A binder to this face of bacterial enamine deaminase RidA has to fit helices and loops where charged side chains, hydrophobic groups and exposed backbone lie close together. Any polar group it buries needs a partner to replace the water lost.

Target sequence: MERRSYAVADGTYAQAAEIREPRRLLFVSGQVPADAEGEVPAGFRDQCALAWRNVGAQLEAAGMAYEHLVKVTVYLARREDRELAREVRQQVLGRLAHPPALTVVVVEIYDGAWLLEIEAIAAA

Starting nanobody: QVQLVESGGGLVQAGGSLRLSCAASGFALDFRVVAWYRQAPGKQRELVAAISIRDTTNYADFVKGRFTISRGNAKNTVYLQMNSLSVEDTAVYYCATIASMGPDAEVFYWGQGTQVTVSS

Structure prediction before any mutation:
């Protein structure tokens, strides 16, 4: 599998991500900021970290890691959380050799307690 | 710059204990599957222990009951507590981030290694 990331920004996302000849594609359902017991942290930072951890858990179950991400979509409940969402993403991902393409939008999320949701596509 | 740095190796008498540390910079280590490997002279590098993102652990058969992998309370560190050391444990020990919990997992980053020498 060959990977290219075009016009990389801040080391954690690219303007485009190209995959050629993948053996596997993984589609990660939107991960919500709830733990295995269904508990949702009160603050955005903890919710954001938890949603990312849940993405990581799905990747691990498939024998993949954040390094395999090709596309990430972050759904935010509130516009004011966008900078903190960026900070948490940078802490989680660090500087990737091949950053994913990224979309971040503000939407109405169907559970009022959830301040975000993260879906993703990975390839290997 | 992404780095993994091991420390805590050294010379120890058989039956003794050592605690190895792996510190990461450039990314959050608690969002990675982390493993310890070792390589003795003339042997291939082999998995010792791994810890998942959800803190599930896995150990090679040869280390059962003697070694413990854990995440540190201090940020961005993973430990290997090694007890009841024997001469056969003499090796360079490496920290790594890996894709999954298993001996054949893809490795993304390696540390530089730390020497453990067990004297009889």
């Amino acid at each position: 599998m060959e990977r290219r990331s075009y016009a990389v920004a801040d080391g954690t996302y690219a303007q485009a991500a190209e995959i050629r000849e993948p053996r596997r594609l993984l589609f990660v359902s939107g991960q919500v900021p709830a733990d295995a017991e269904g508990e949702v942290p009160a603050g955005f930072r903890d919710q954001c970290a938890l949603a990312w951890r849940n993405v990581g858990a799905q990747l691990e179950a498939a024998g993949m890691a954040y390094e395999h991400l090709v596309k990430v979509t972050v759904y935010l409940a509130r516009r004011e959380d966008r900078e903190l969402a960026r900070e948490v993403r940078q802490q989680v991902l660090g500087r990737l050799a091949h950053p994913p393409a990224l979309t971040v939008v503000v939407v109405e999320i169907y559970d009022g307690a959830w301040l975000l949701e993260i879906e993703a596509i990975a390839a290997a | 710059q992404v780095q993994l740095v091991e420390s805590g190796g050294g010379l120890v008498q058989a039956g003794g204990s050592l605690r190895l540390s792996c510190a990461a910079s450039g990314f959050a280590l608690d969002f990675r599957v982390v493993a310890w490997y070792r390589q003795a002279p003339g042997k291939q590098r082999e998995l010792v222990a791994a810890i998942s993102i959800r803190d599930t652990t896995n150990y090679a058969d040869f280390v059962k009951g003697r070694f413990t992998i854990s995440r540190g309370n201090a940020k961005n560190t993973v430990y290997l507590q090694m007890n009841s050391l024997s001469v056969e444990d003499t090796a360079v020990y490496y920290c790594a981030t890996i894709a999954s919990m298993g001996p054949d997992a893809e490795v993304f980053y390696w540390g530089q290694g730390t020497q453990v020498t067990v004297s009889s």

Nothing was measured at the bench; all structures and outcomes were computed. Numbering is sequential along each chain, not an antibody scheme. Mutated residues always belong to the nanobody, and the partners they touch belong to RidA.

Round 1 was G26Y+S52N+F108M. Gly26 in CDR1 grazed target Gly94 and Arg95, Ser52 in CDR2 grazed Glu60, and Phe108 in CDR3 lay against Ala65, Glu67 and His68. A large predicted gain made this the parent sequence. Tyr26 rested on Arg95 with a backbone hydrogen bond, Asn52 hydrogen-bonded to Glu60, and Met108 kept phenylalanine's partners. Binder Tyr109 also reached Glu67. The added contacts may have helped, but no mutation was isolated.

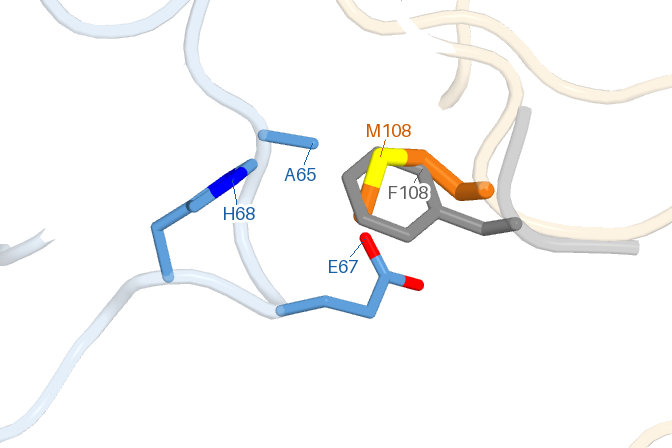
F108M beside target Ala65, Glu67 and His68, with the old side chain gray, the new one orange and target residues blue. Dashes in these pictures mark polar contacts in a single prediction; only those that persist from model to model count as bonds in the text.

Round 2 tried Y26N+F31L in CDR1, where Tyr26 held Arg95 and Phe31 sat among target Ala49, Trp52, Arg53, Tyr66 and Val92. The predicted effect was negative, so the parent stayed. Asn26 let go of Arg95, and Leu31 missed Ala49 and Trp52, suggesting that leucine was too small for this largely hydrophobic patch.

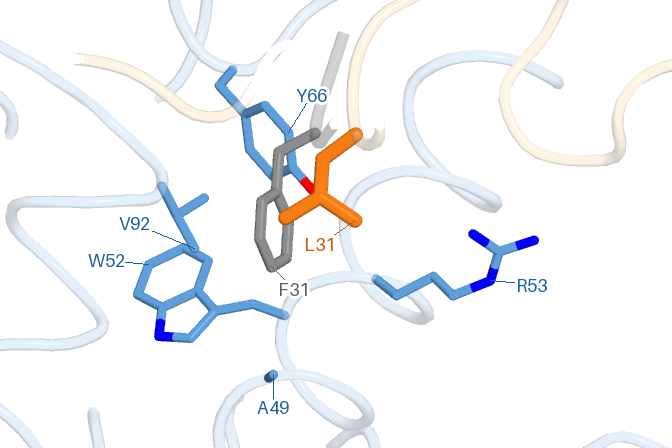
F31L among target Ala49, Trp52, Arg53, Tyr66 and Val92.

Round 3, Y26G+A28T+M108H, replaced the tyrosine on Arg95, the CDR1 alanine whose backbone bonded to Gln91, and the methionine on Ala65, Glu67 and His68. It was predicted to be severely damaging and was dropped. The nanobody could not be placed reliably, so contacts offered no explanation.

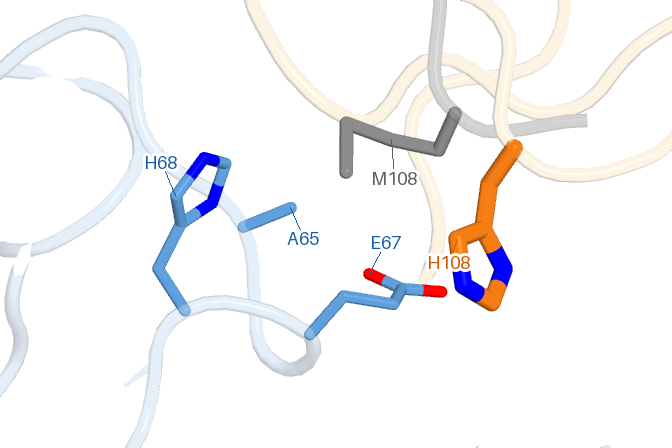
M108H with target Ala65, Glu67 and His68.

In round 4, Y26D+A99M+Y109R changed Tyr26 on Arg95 and two CDR3 residues, Ala99 on Met64 and Tyr109 on Glu67. The modelled interaction got much weaker, and the parent stood. Yet Asp26 still held Arg95, Met99 added Gly63 and His68, and Arg109 formed a salt bridge with Glu67. Binder Glu106 lost its hydrogen bond to His68, possibly displaced by Met99, but the contacts did not readily explain so large a drop.

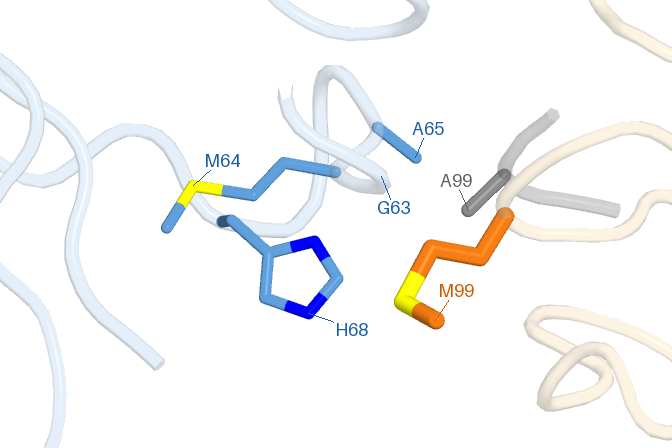
A99M near target Gly63, Met64, Ala65 and His68.

Round 5 was Y26G+D30Y+N52S. Tyr26 and Asn52 engaged Arg95 and Glu60, while Asp30 in CDR1 had a salt bridge and a backbone hydrogen bond to target Arg53. The set was predicted to be advantageous and became the parent sequence. Gly26 and Ser52 made only glancing contact, but Tyr30 kept the backbone bond, lay against Arg53 and added another hydrogen bond to it. Binder Phe31 gained contact with Gln91 and a backbone bond to Tyr66. An aromatic ring suits arginine's flat charged group, which may have outweighed the contacts given up.

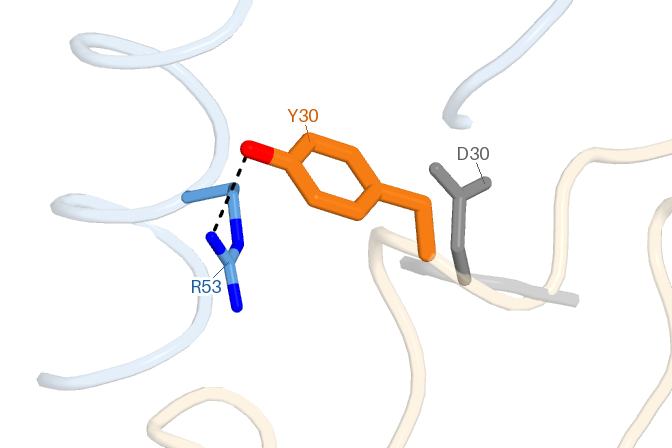
D30Y beside target Arg53.

Round 6 introduced R32Y+M101R. Arg32 in CDR1 touched Tyr66, paired with Glu67 and hydrogen-bonded to the backbone of Val92 and Leu93; Met101 in CDR3 just brushed Glu60. A predicted loss left the parent in place. Tyr32 kept Tyr66 and Val92 and reached Arg95, but gave up Glu67 and Leu93, and binder Tyr109 also left Glu67. A new salt bridge from Arg101 to Glu60 apparently could not make up for that network.

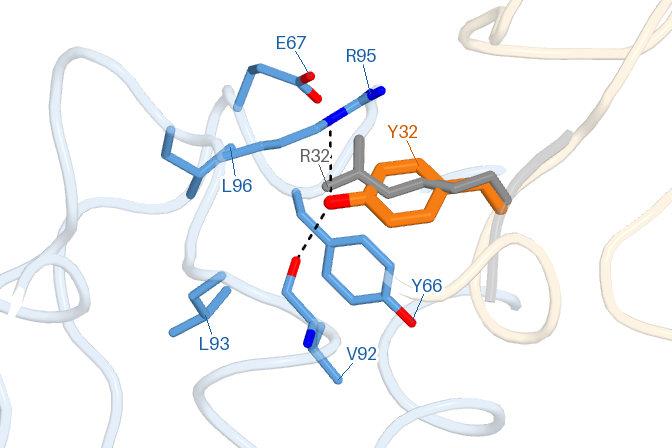
R32Y among target Tyr66, Glu67, Val92, Leu93 and Arg95.

Round 7 was G26E+I98T. Gly26 skimmed Gln90, Gly94 and Arg95, and Ile98 in CDR3 had no lasting target contact. The pair was predicted to stabilize the complex and was carried forward. Glu26 lay along Arg95 in a salt bridge, while binder Phe27 settled onto Leu93 and Gly94 and binder Ala99 reached Gly63. Charge pairing was a plausible cause, though Thr98, still off the interface, could have shaped its loop.

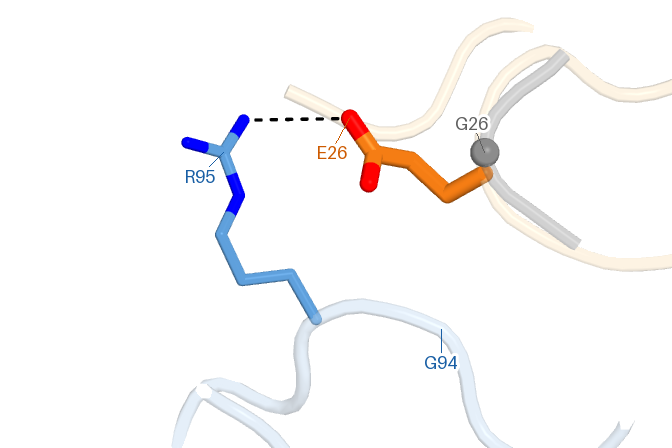
G26E near target Gly94 and Arg95.

Round 8 tested I53L+A99Y+Y109N. Ile53 in CDR2 covered target Arg53, Gly56 and Ala57, with backbone bonds to Arg53 and Glu60. Ala99 touched Gly63 and Met64, and Tyr109 hydrogen-bonded to Glu67. The predicted effect was strongly negative, and the set was discarded. Leu53 kept the backbone bonds but lost packing against Arg53, Tyr99 traded Gly63 for Ala65 and His68, and Asn109 disengaged. Binder Glu26 and Phe27 lost packing too, so the whole nanobody may have shifted.

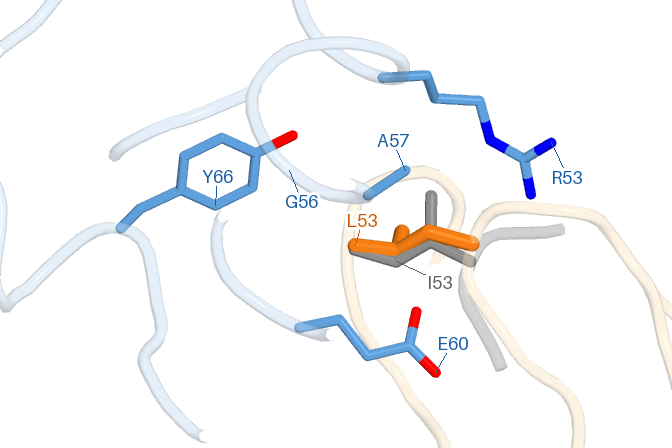
I53L beside target Arg53, Gly56, Ala57 and Glu60.

In round 9, F27Y+I53Q altered Phe27, on Leu93 and Gly94, and Ile53, on the helix running from target Arg53 to Glu60. The modelled interaction got weaker, so neither was kept. Tyr27 had the same partners, but Gln53 retained only Gly56 and the backbone bond to Arg53, and binder Tyr109 lost its hydrogen bond. A polar amide probably covered this helix less well than a branched hydrocarbon.

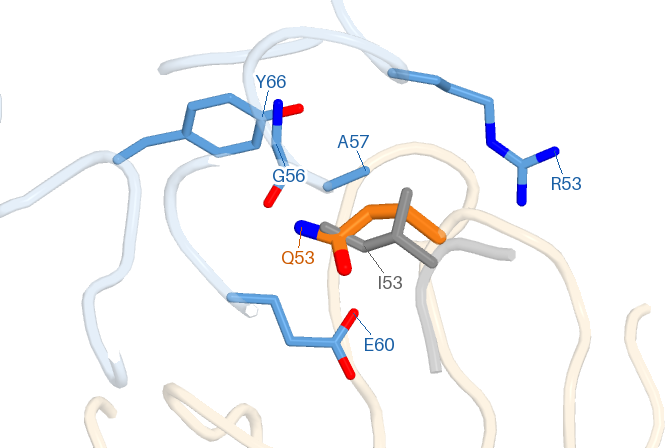
I53Q beside target Arg53, Gly56, Ala57 and Glu60.

Round 10, E26G+R32Y+M108H, replaced the salt-bridge partners of Arg95 and Glu67, along with the methionine on Ala65, Glu67 and His68. The predicted loss was large, and the parent remained. Gly26 had no steady partner, Tyr32 again exchanged Glu67 and Leu93 for Arg95, and His108 touched only Glu67. Losing both charge pairs and some nonpolar cover likely added up.

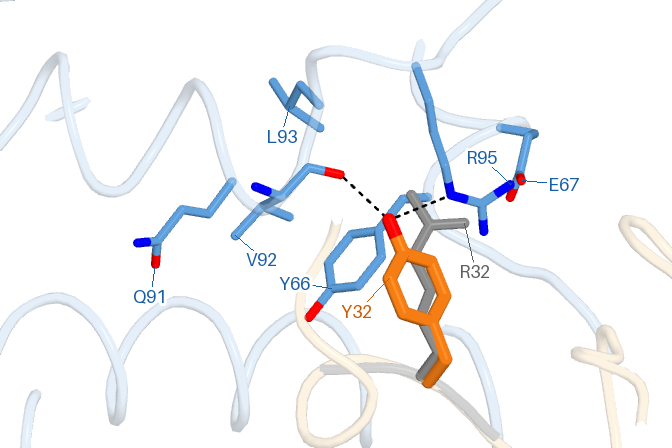
R32Y with target Tyr66, Glu67, Val92, Leu93 and Arg95.

Round 11 was E26G+A99S+M108F, at residues touching Arg95, the Gly63–Met64 loop and the Ala65 patch, respectively. It was predicted to destabilize the complex and was set aside. Gly26 lost Arg95 and Ser99 lost Gly63, while Phe108 kept methionine's partners. Binder Phe27 came off Leu93 and Gly94, as in round 10, suggesting that glycine next door left it poorly positioned.

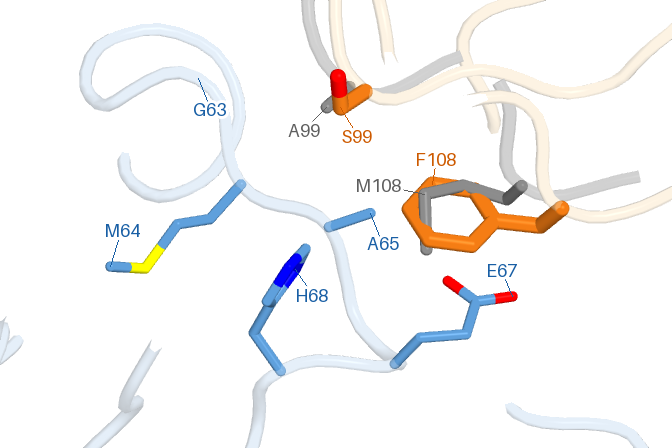
M108F and A99S near target Gly63, Met64, Ala65, Glu67 and His68.

Round 12 tried E26K+V33P+I53L. Glu26 paired with Arg95, Val33 in CDR1 leaned on Glu60, and Ile53 covered the Arg53 helix. The predicted effect was negative, leaving the parent unchanged. Lys26 only skimmed Arg95, plausibly because like charges repel. Pro33 kept Glu60, Leu53 again lost packing against target Arg53, and binder Glu106 lost its bond to His68.

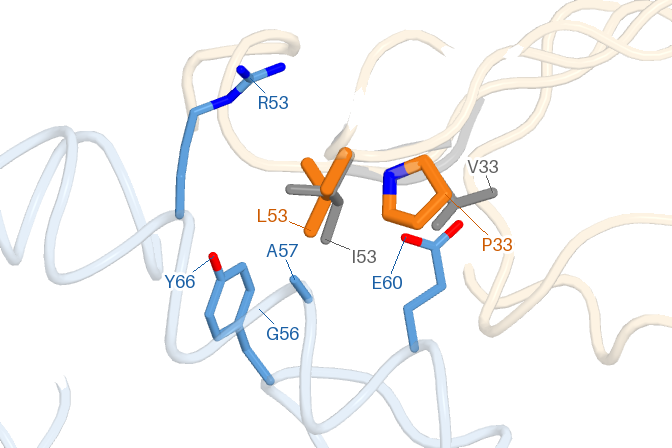
I53L and V33P near target Arg53, Gly56, Ala57 and Glu60.

In round 13, F27S+Y30D+I53D replaced the ring on Leu93 and Gly94 and two side chains resting on target Arg53. The modelled interaction became far weaker, and the set was dropped. Ser27 made only faint contact, Asp30 exchanged packing for a salt bridge, and Asp53 sat near the likewise negative Glu60. Binder Phe31 also lost Trp52 and Tyr66. Repulsion and reduced hydrophobic burial probably both contributed.

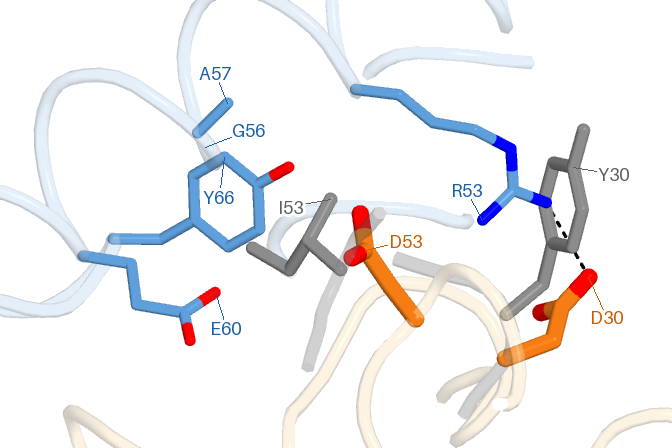
I53D and Y30D with target Arg53, Glu60 and Tyr66.

Round 14 was Y30T+I53E+D55Y. All the original residues engaged target Arg53, with Asp55 in CDR2 forming a salt bridge. The combination was predicted to be damaging and was not kept. Thr30 hydrogen-bonded to Arg53 without packing, Glu53 bridged to it and reached Tyr66 but left Gly56, Ala57 and Glu60, and Tyr55 found no steady partner. The new polar contacts seemingly did not repay those losses.

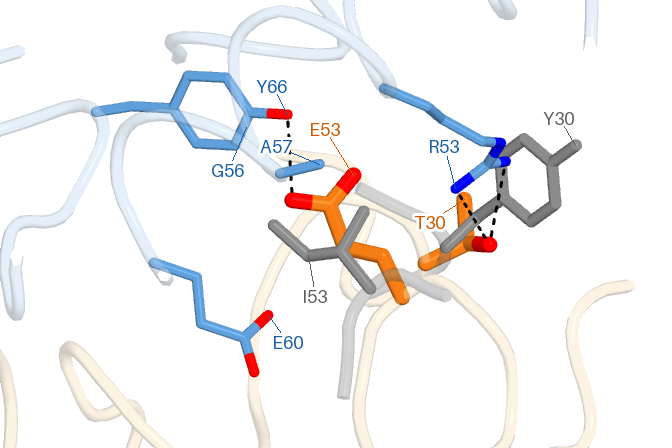
I53E and Y30T with target Arg53, Gly56, Ala57, Glu60 and Tyr66.

Round 15, E26D+A28Q+M108H, changed Glu26 on Arg95, Ala28 on the Gln91 backbone, and Met108 on Ala65, Glu67 and His68. The result was a predicted loss, so the parent held. Gln28 kept the backbone bond and added packing, but Asp26 only grazed Arg95 and His108 again touched Glu67 alone. Aspartate may have been too short for the salt bridge, which it also lacked in round 4.

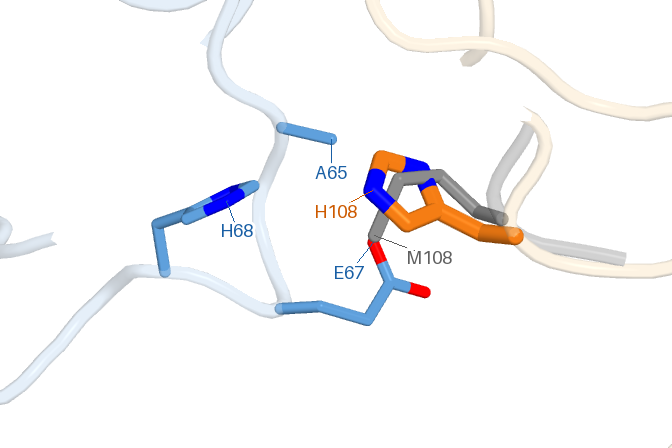
M108H beside target Ala65, Glu67 and His68.

The best design was the parent sequence from round 7, carrying G26E+D30Y+I98T+F108M, a large predicted gain over the start with a confidently modelled interface.

Final sequence: QVQLVESGGGLVQAGGSLRLSCAASEFALYFRVVAWYRQAPGKQRELVAAISIRDTTNYADFVKGRFTISRGNAKNTVYLQMNSLSVEDTAVYYCATTASMGPDAEVMYWGQGTQVTVSS

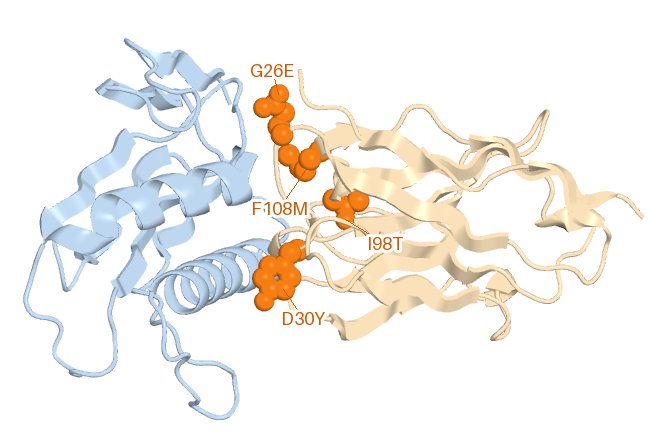
The final complex, with RidA pale blue, the nanobody pale orange and side chains that differ from the start as orange spheres.

The predictions favored an interface led by CDR1: Glu26 to pair with target Arg95, rings at 27, 30 and 31 to cover Leu93, Arg53 and the Trp52–Tyr66 patch, and Arg32 to link Glu67 with the Val92–Leu93 backbone. In CDR2 they favored a branched, nonpolar Ile53 on the helix and an acidic Asp55 near target Arg53. In CDR3 they favored a small Ala99, a hydrophobic Met108 over Ala65 and His68, and Tyr109 on Glu67.

They disfavored designs with leucine or polar residues at binder position 53, leucine at 31, tyrosine at 32, lysine at 26, bulk at 99 or histidine at 108, and new salt bridges often failed to offset lost packing. Since every round combined mutations, each single-position preference remains an inference.